# Shaping a minibinder for receptor-type tyrosine-protein phosphatase C

The target, a fibronectin type-III domain of rat receptor-type tyrosine-protein phosphatase C: PEMLPHVQCKNSTNSTTLVSWAEPASKHHGYILCYKKTPSEKCENLANDVNSFEVKNLRPYTEYTVSLFAYVIGRVQRNGPAKDCNFRTKAA

The starting binder, 67 residues long: NSHLKPADAFLVTAKDGREAYAIREKPDPYPYFFYEGDDMMMRRLSLKELIAFVEKRGWTIEPVPPD

Here is the predicted structure of the unmutated complex.
Amino acid sequence: PEMLPHVQCKNSTNSTTLVSWAEPASKHHGYILCYKKTPSEKCENLANDVNSFEVKNLRPYTEYTVSLFAYVIGRVQRNGPAKDCNFRTKAA
Amino acid sequence: NSHLKPADAFLVTAKDGREAYAIREKPDPYPYFFYEGDDMMMRRLSLKELIAFVEKRGWTIEPVPPD
Repeated sequence: PEMLPHVQCKNSTNSTTLVSWAEPASKHHGYILCYKKTPSEKCENLANDVNSFEVKNLRPYTEYTVSLFAYVIGRVQRNGPAKDCNFRTKAA
Repeated sequence: NSHLKPADAFLVTAKDGREAYAIREKPDPYPYFFYEGDDMMMRRLSLKELIAFVEKRGWTIEPVPPD
């Protein structure tokens, strides 16, 4: 699938952010949203009919990078390129 | 698994039989999805790192044939 348009990390609080994006033009079966948790990224699998997701349980005053991509499933899962957005949570 | 050559995807099988695909981004890395408890986690690994990850755990890895 193509890179997702208009991915935004908006309305951050001290423990959350809202990630939103525009629906891609090409067909897709869902989305994967990942955010950093060293050494690996914690990920959520999202249904193809959503265009936003609230990330919760974040630490205050902390920088995060969200990576979001659509995917299709054929014989194997094929991921589109990730689009990143960055934000910092507010202080508590 | 030192004989493995780069491929578009690898099938990784855990000891409990759970399977996952590690799918090449451009030529590198291979994002590989796995579960840690109930959480889905991802690591972006080179082929060498993926092989080491698999061997450390006693899991298996094999290339997925091209379409």

The site is mostly β-sheet. On the binder's fourth strand, Met40 and Met42 form backbone hydrogen bonds with target Cys43 and Glu41. On its third, Phe33 lies against target Ile32, Cys43 and Phe69. On its second, Tyr21 and Ile23 meet target Val76 and Gln77.

Every structure and outcome here is a prediction model's view, not a laboratory measurement. Each design mutates the best binder so far, the template, and is compared with it. Residues belong to the binder unless marked as the target's.

## The paired strand and its surroundings

Problem. Phe34 grazes target Ser40, Met41 lies along target Ser40, Glu41 and Lys42, and Arg44 forms a salt bridge with target Glu41. What does F34A+M41R+R44M do?

Solution. Predicted affinity falls, and the binder cannot be placed reliably. The removed salt bridge or a new positive charge beside target Lys42 could contribute.

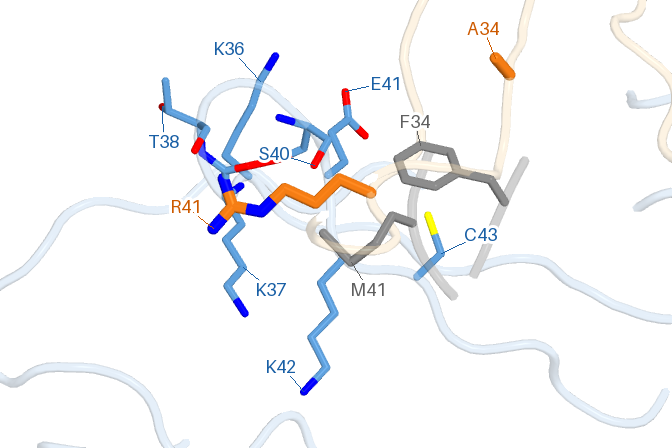
M41R and F34A, overlaid on the template's pose, with old side chains gray, new ones orange, and target residues including Ser40, Glu41 and Lys42 blue. Only one of the repeated predictions is pictured each time, with dashes for its possible hydrogen bonds; the text follows the consensus of the predictions, so the two can differ.

Problem. Asp39 only brushes target Lys42, while Ala52 and Arg57, on the helix, have no lasting target contact. Does D39E+A52K+R57N matter?

Solution. The design is less likely to bind, by the model, and its pose is uncertain. The old contacts do not explain why.

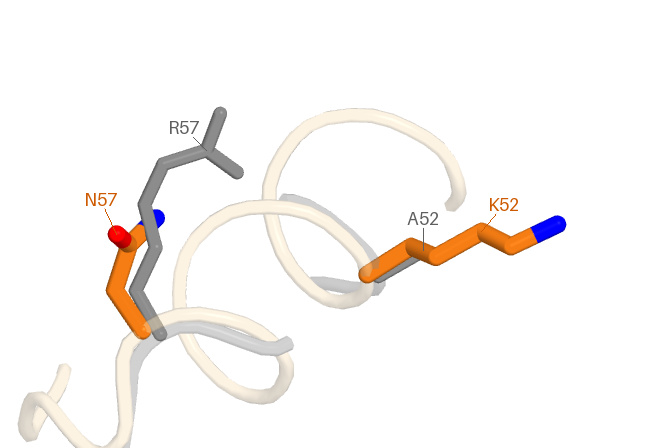
R57N and A52K, overlaid on the template's pose, with no target residue near enough to draw.

Problem. Neither Lys48, on the helix, nor Pro65, in the tail, holds on to the target. What follows from K48E+P65E?

Solution. Computed binding goes down, with no dependable pose. Added negative charge or a looser tail might matter, but no direct contact accounts for it.

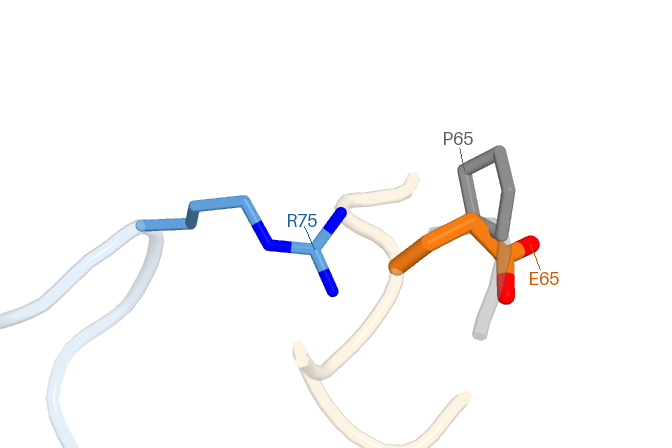
P65E near target Arg75.

## The sheet facing target Phe69 and Val76

Problem. On the third strand, Pro31 has no steady partner, while Phe33 meets target Ile32, Cys43 and Phe69. How does P31L+F33V fare?

Solution. Predicted affinity rises sharply, and this becomes the template. Leu31 and Val33 both rest on target Phe69, Leu11 gains target Val76, and Arg44 gives up its bridge to target Glu41. Two aliphatic side chains may fit around the target's ring better than one bulky aromatic, and removing proline may regularize the strand. Neither mutation can be credited alone.

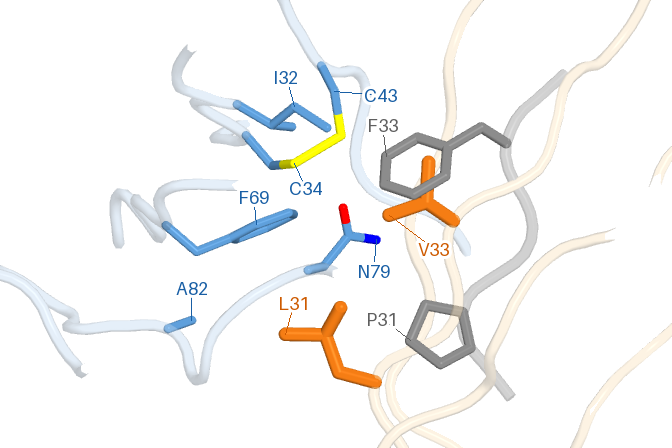
F33V and P31L with target Ile32, Cys43, Phe69 and Ala82.

Problem. In this template, Glu25 hydrogen-bonds to the backbone of target Ala82, while Arg44 hydrogen-bonds to target Ser67 and pairs with target Asp84. What about E25L+R44L?

Solution. The pair is predicted to be strongly deleterious, and no clear binding mode emerges. Leucine's side chain can make none of those polar bonds, which probably explains the loss.

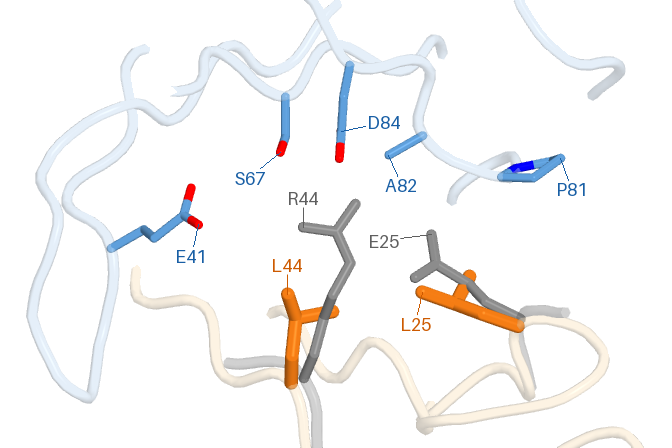
R44L and E25L, overlaid on the template's pose, near target Ser67, Ala82 and Asp84.

Problem. Ala20 skims target Val76, while Pro29, on the third strand, and Ile51, on the helix, make no stable target contact. What does A20Q+P29K+I51V bring?

Solution. The set is predicted to be beneficial, and all three mutations join the template. None of the new side chains steadily touches the target. Instead, Tyr21 trades target Val76 for target Asn79, Met40 gains target Glu44, and Asp67 bridges to target Arg78, while Glu19 loses its bridge to target Arg75. The benefit seems indirect, perhaps a change in how the sheet sits.

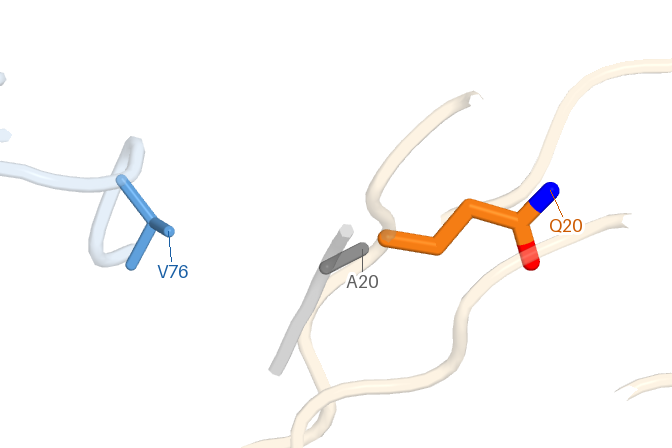
A20Q beside target Val76.

Problem. Tyr21 now lies on target Arg78 and Asn79, Val33 meets target Phe69, and loop residue Pro27 has no regular partner. Where does Y21F+P27K+V33F lead?

Solution. Computed binding drops steeply, leaving the pose unresolved. Restoring Phe33 may crowd Leu31, though losing the tyrosine hydroxyl or the loop's rigidity could also count.

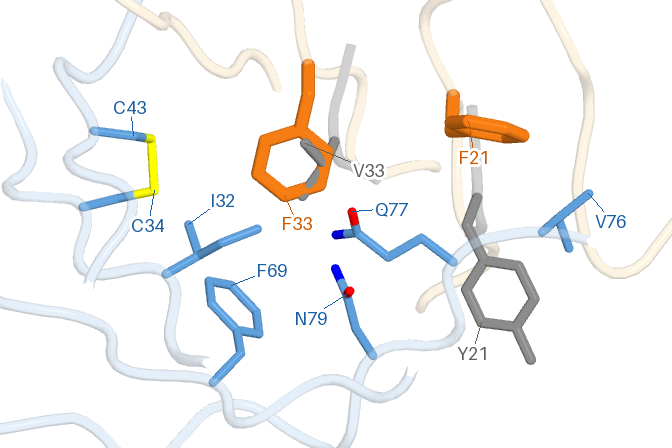
V33F and Y21F with target Ile32, Phe69, Val76 and Asn79.

Problem. Leu31 covers target Phe69 and Ala82, and the terminal Asp67 pairs with target Arg78. What should we expect of L31E+D67S?

Solution. By the model, this design is far less likely to bind, and it has no convincing placement. Putting a carboxylate on a nonpolar patch is probably costly, and serine cannot keep the side-chain salt bridge.

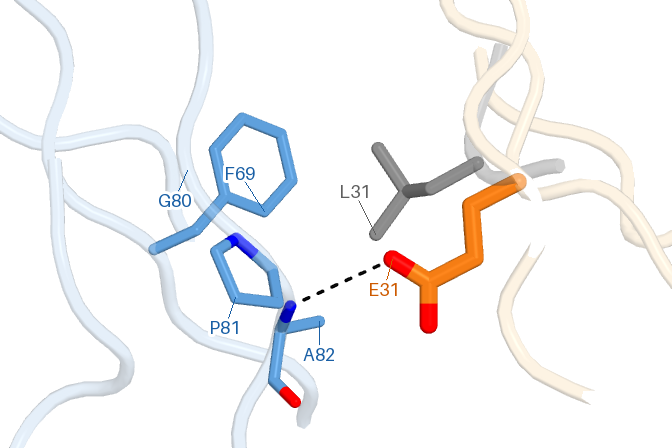
L31E with target Phe69, Gly80, Pro81 and Ala82.

## The methionine row and its neighbours

Problem. Met40 spans target Ile32, Cys43, Glu44 and Asn45. Glu19 grazes target Arg75 and Val76, and Asp67 bridges to target Arg78. How does E19D+M40L+D67L compare?

Solution. Predicted affinity falls a long way. Leu40 keeps the backbone bond and target Ile32 and Cys43, but misses the other two. Asp19 touches target Val76, and Leu67 lies on target Val72 and Arg78 without the salt bridge. The new packing apparently cannot make up for the lost reach and charge pairing.

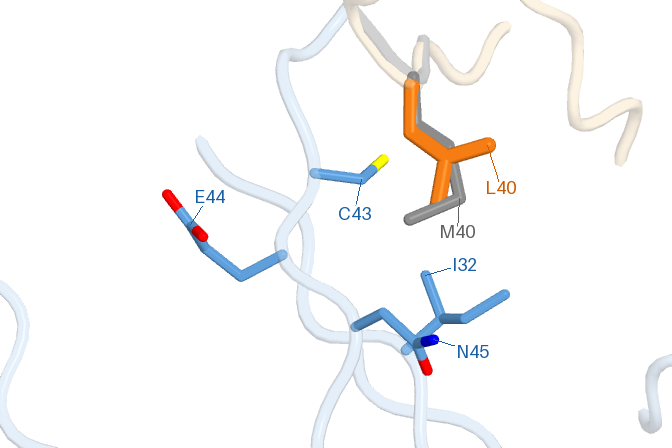
M40L with target Ile32, Cys43, Glu44 and Asn45.

Problem. Leu31 sits on target Phe69 and Ala82, and Met41 on target Ser40 and Lys42. What happens with L31I+M41L?

Solution. The pair is predicted to be very harmful. Both positions keep their partners, but Leu11 leaves target Val76, and Tyr21 moves there from target Arg78 and Asn79. Arg43 gains a hydrogen bond to the backbone of target Pro39, and Arg44 a bridge to target Glu41. Altered branching may shift the whole sheet, although the local contacts do not explain so large a loss.

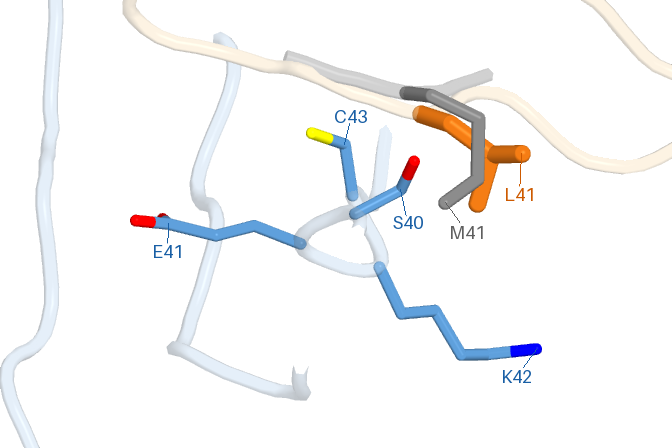
M41L with target Ser40, Glu41, Lys42 and Cys43.

Problem. Ile23 lightly touches target Asn79, Gly80 and Pro81, while Arg44 engages target Ser67 and Asp84. What is the effect of I23M+R44S?

Solution. Computed binding goes far down. Met23 settles on target Arg78 and Asn79, which Tyr21 leaves for target Val76, and Leu11 loses its contact. Ser44 holds nothing steadily, probably because it lacks arginine's length and charge.

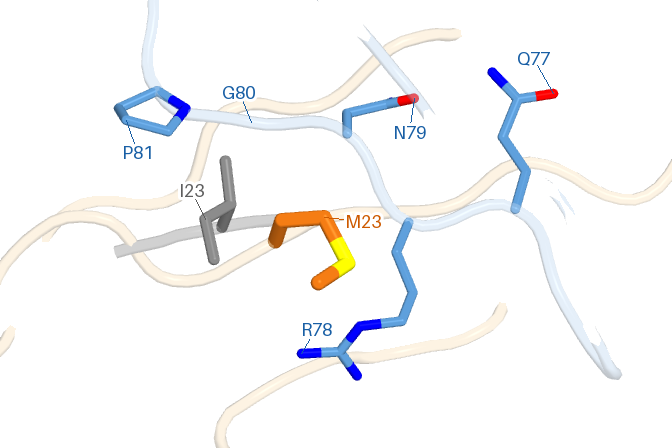
I23M with target Arg78, Asn79, Gly80 and Pro81.

Problem. Arg43 rests on target Ser40, which Phe34 just brushes, and Asp67 pairs with target Arg78. What comes of F34I+R43Q+D67S?

Solution. The combination is predicted to be highly deleterious, with no trustworthy pose. Every Asp67 replacement so far accompanies a large loss, which suggests that its bridge matters, but disturbed packing near target Ser40 is also plausible.

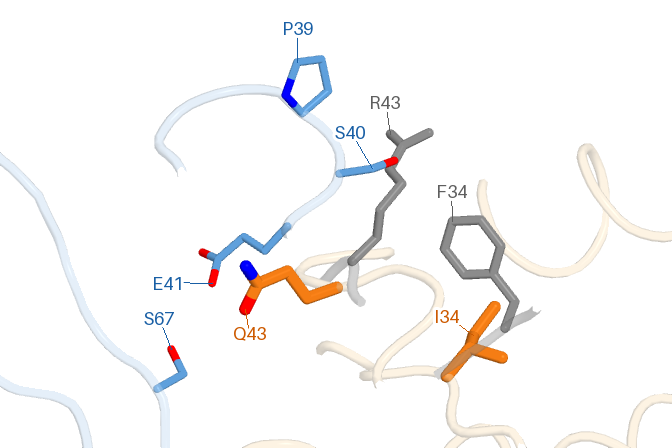
R43Q and F34I, overlaid on the template's pose, near target Pro39, Ser40 and Glu41.

Problem. Arg44 bonds with target Ser67 and Asp84, and Asp67 with target Arg78. How does the interface respond to R44L+D67K?

Solution. Predicted affinity plunges, and the binder's position becomes uncertain. The likely reason is electrostatic: leucine removes one salt bridge, and lysine puts like charges together at the other.

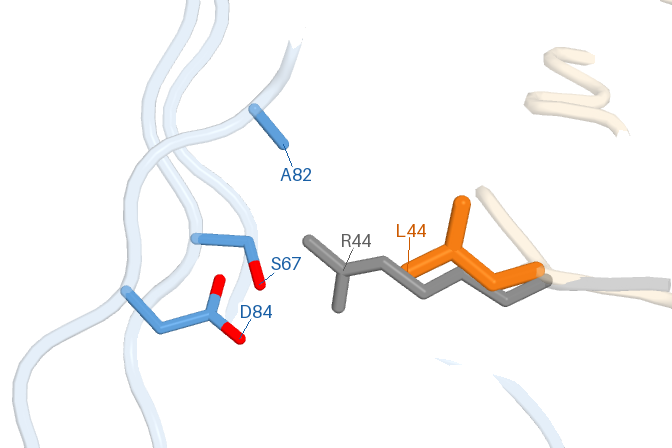
R44L with target Ser67, Ala82 and Asp84.

Problem. Leu31 contacts target Phe69 and Ala82, and Met41 contacts target Ser40 and Lys42. What do the smaller side chains of L31A+M41V do?

Solution. The model makes this design much less likely to bind. Ala31 has no steady contact, and Val41 meets target Ser40 and Glu41. Glu25 releases target Pro81 and Ala82, and Leu11 releases target Val76. Tyr21 returns to target Val76 and adds target Gln77, while Arg44 regains target Glu41. This resembles the starting arrangement, suggesting that Leu31 or Met41 helps hold the template's pose.

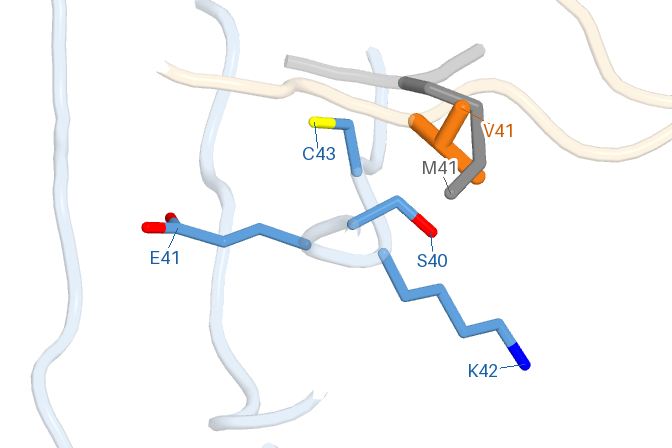
M41V with target Ser40, Glu41, Lys42 and Cys43.

## Around target Cys34 and Lys42

Problem. Met42 lies against target Cys34 and Glu41 and pairs with the latter's backbone. Phe34 skims target Ser40, and Asp67 bridges to target Arg78. What does F34N+M42Y+D67W give?

Solution. Computed binding goes down heavily, and no reliable complex is found. A polar residue at 34 might weaken the binder's sheet, tyrosine may fit less well at 42, and tryptophan lacks aspartate's charge. Their shares cannot be separated.

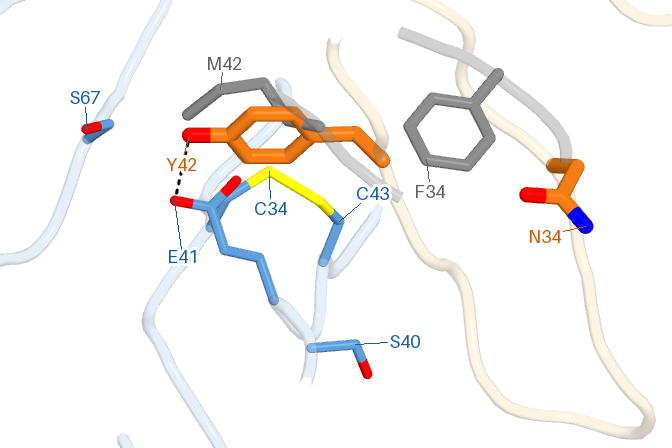
M42Y and F34N with target Cys34, Ser40, Glu41 and Cys43.

Problem. Met41 touches target Ser40 and Lys42, while Met42 touches target Cys34 and Glu41. How does the strand take the two rings of M41Y+M42Y?

Solution. The change is predicted to be harmful. Tyr42 keeps its partners and backbone bond and adds target Tyr35 and Cys43, while Tyr41 retains only target Lys42. Ile23 gains target Gly80, but Glu25, Leu31 and Met40 lose target Pro81, Ala82 and Glu44, respectively. Extra bulk here may loosen the packing elsewhere.

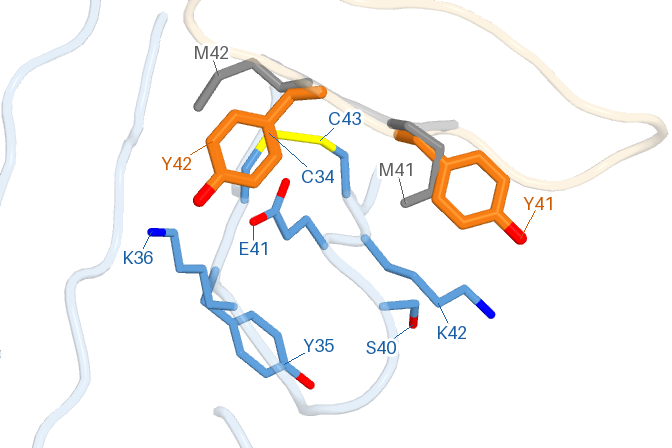
M42Y and M41Y with target Cys34, Tyr35, Glu41 and Lys42.

Problem. Ile23 skirts target Asn79, Gly80 and Pro81, and Met42 meets target Cys34 while pairing with the backbone of target Glu41. What about I23N+M42V?

Solution. Predicted affinity falls. Asn23 hydrogen-bonds to the backbone of target Asn79, but Val42, now against target Cys34 and Cys43, loses its own backbone bond. Tyr21 slides to target Val76 and Gln77, and Leu11 loses its contact. Weaker strand pairing may outweigh the new bond.

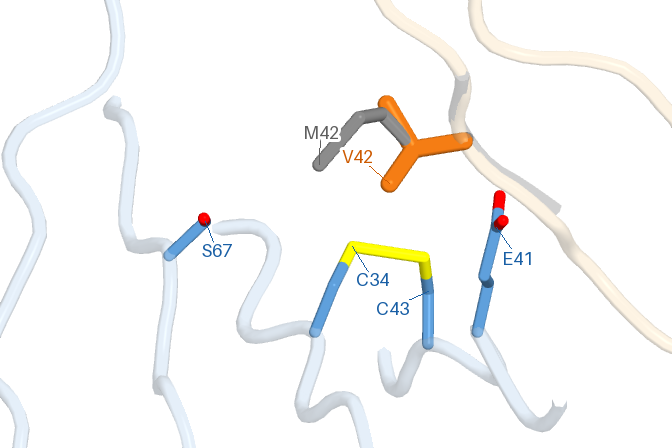
M42V with target Cys34, Glu41, Cys43 and Ser67.

Problem. Pro27 has no lasting target contact, and Met41 lies on target Ser40 and Lys42. Where does P27G+M41R leave us?

Solution. The pair is predicted to be severely deleterious. Gly27 still has no partner, and Arg41 keeps only target Ser40. Glu25 lets go of target Pro81 and Ala82, and Leu11 of target Val76. Target Lys42 may repel the arginine, and a more flexible loop may unsettle nearby Glu25.

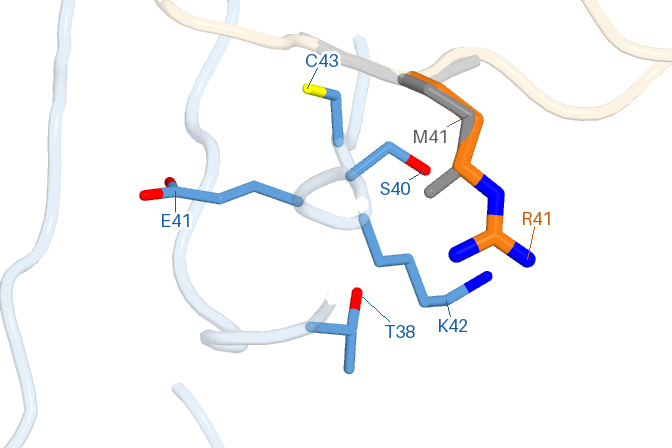
M41R with target Thr38, Ser40, Glu41 and Lys42.

## The whole interface

The best design carries P31L+F33V and A20Q+P29K+I51V. It has a confidently predicted interface and, by the model, is far more likely to bind than the starting binder.

Its sequence: NSHLKPADAFLVTAKDGREQYAIREKPDKYLYVFYEGDDMMMRRLSLKELVAFVEKRGWTIEPVPPD

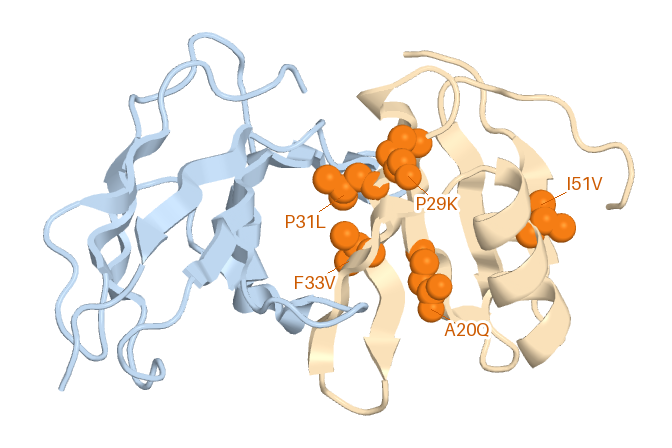
The final complex, with the target pale blue, the binder pale orange, and side chains that differ from the start as orange spheres.

What does this target want? Because the mutations come in groups, preferences at single positions are inferences. The predictions favor a strand that pairs with target Glu41 and Cys43, with flexible, unbranched methionines at binder positions 40 to 42. Beside it, they favor aliphatic side chains around target Phe69: leucine at 31 with a compact valine at 33. Leu11 covers target Val76, and Tyr21 lies on target Arg78 and Asn79.

Around that core, they favor complementary polar groups. Arg44 reaches target Ser67 and Asp84, Glu25 bonds to the backbone of target Ala82, and Asp39 and Asp67 pair with target Lys42 and Arg78, respectively.

The predictions argue against a charged, tiny or β-branched residue at 31, renewed bulk at 33, and removing the charges at 44 and 67. They also disfavor branched or aromatic replacements in the methionine row, and arginine at 41. A new local contact is worth little if the rest of the sheet slips to make it.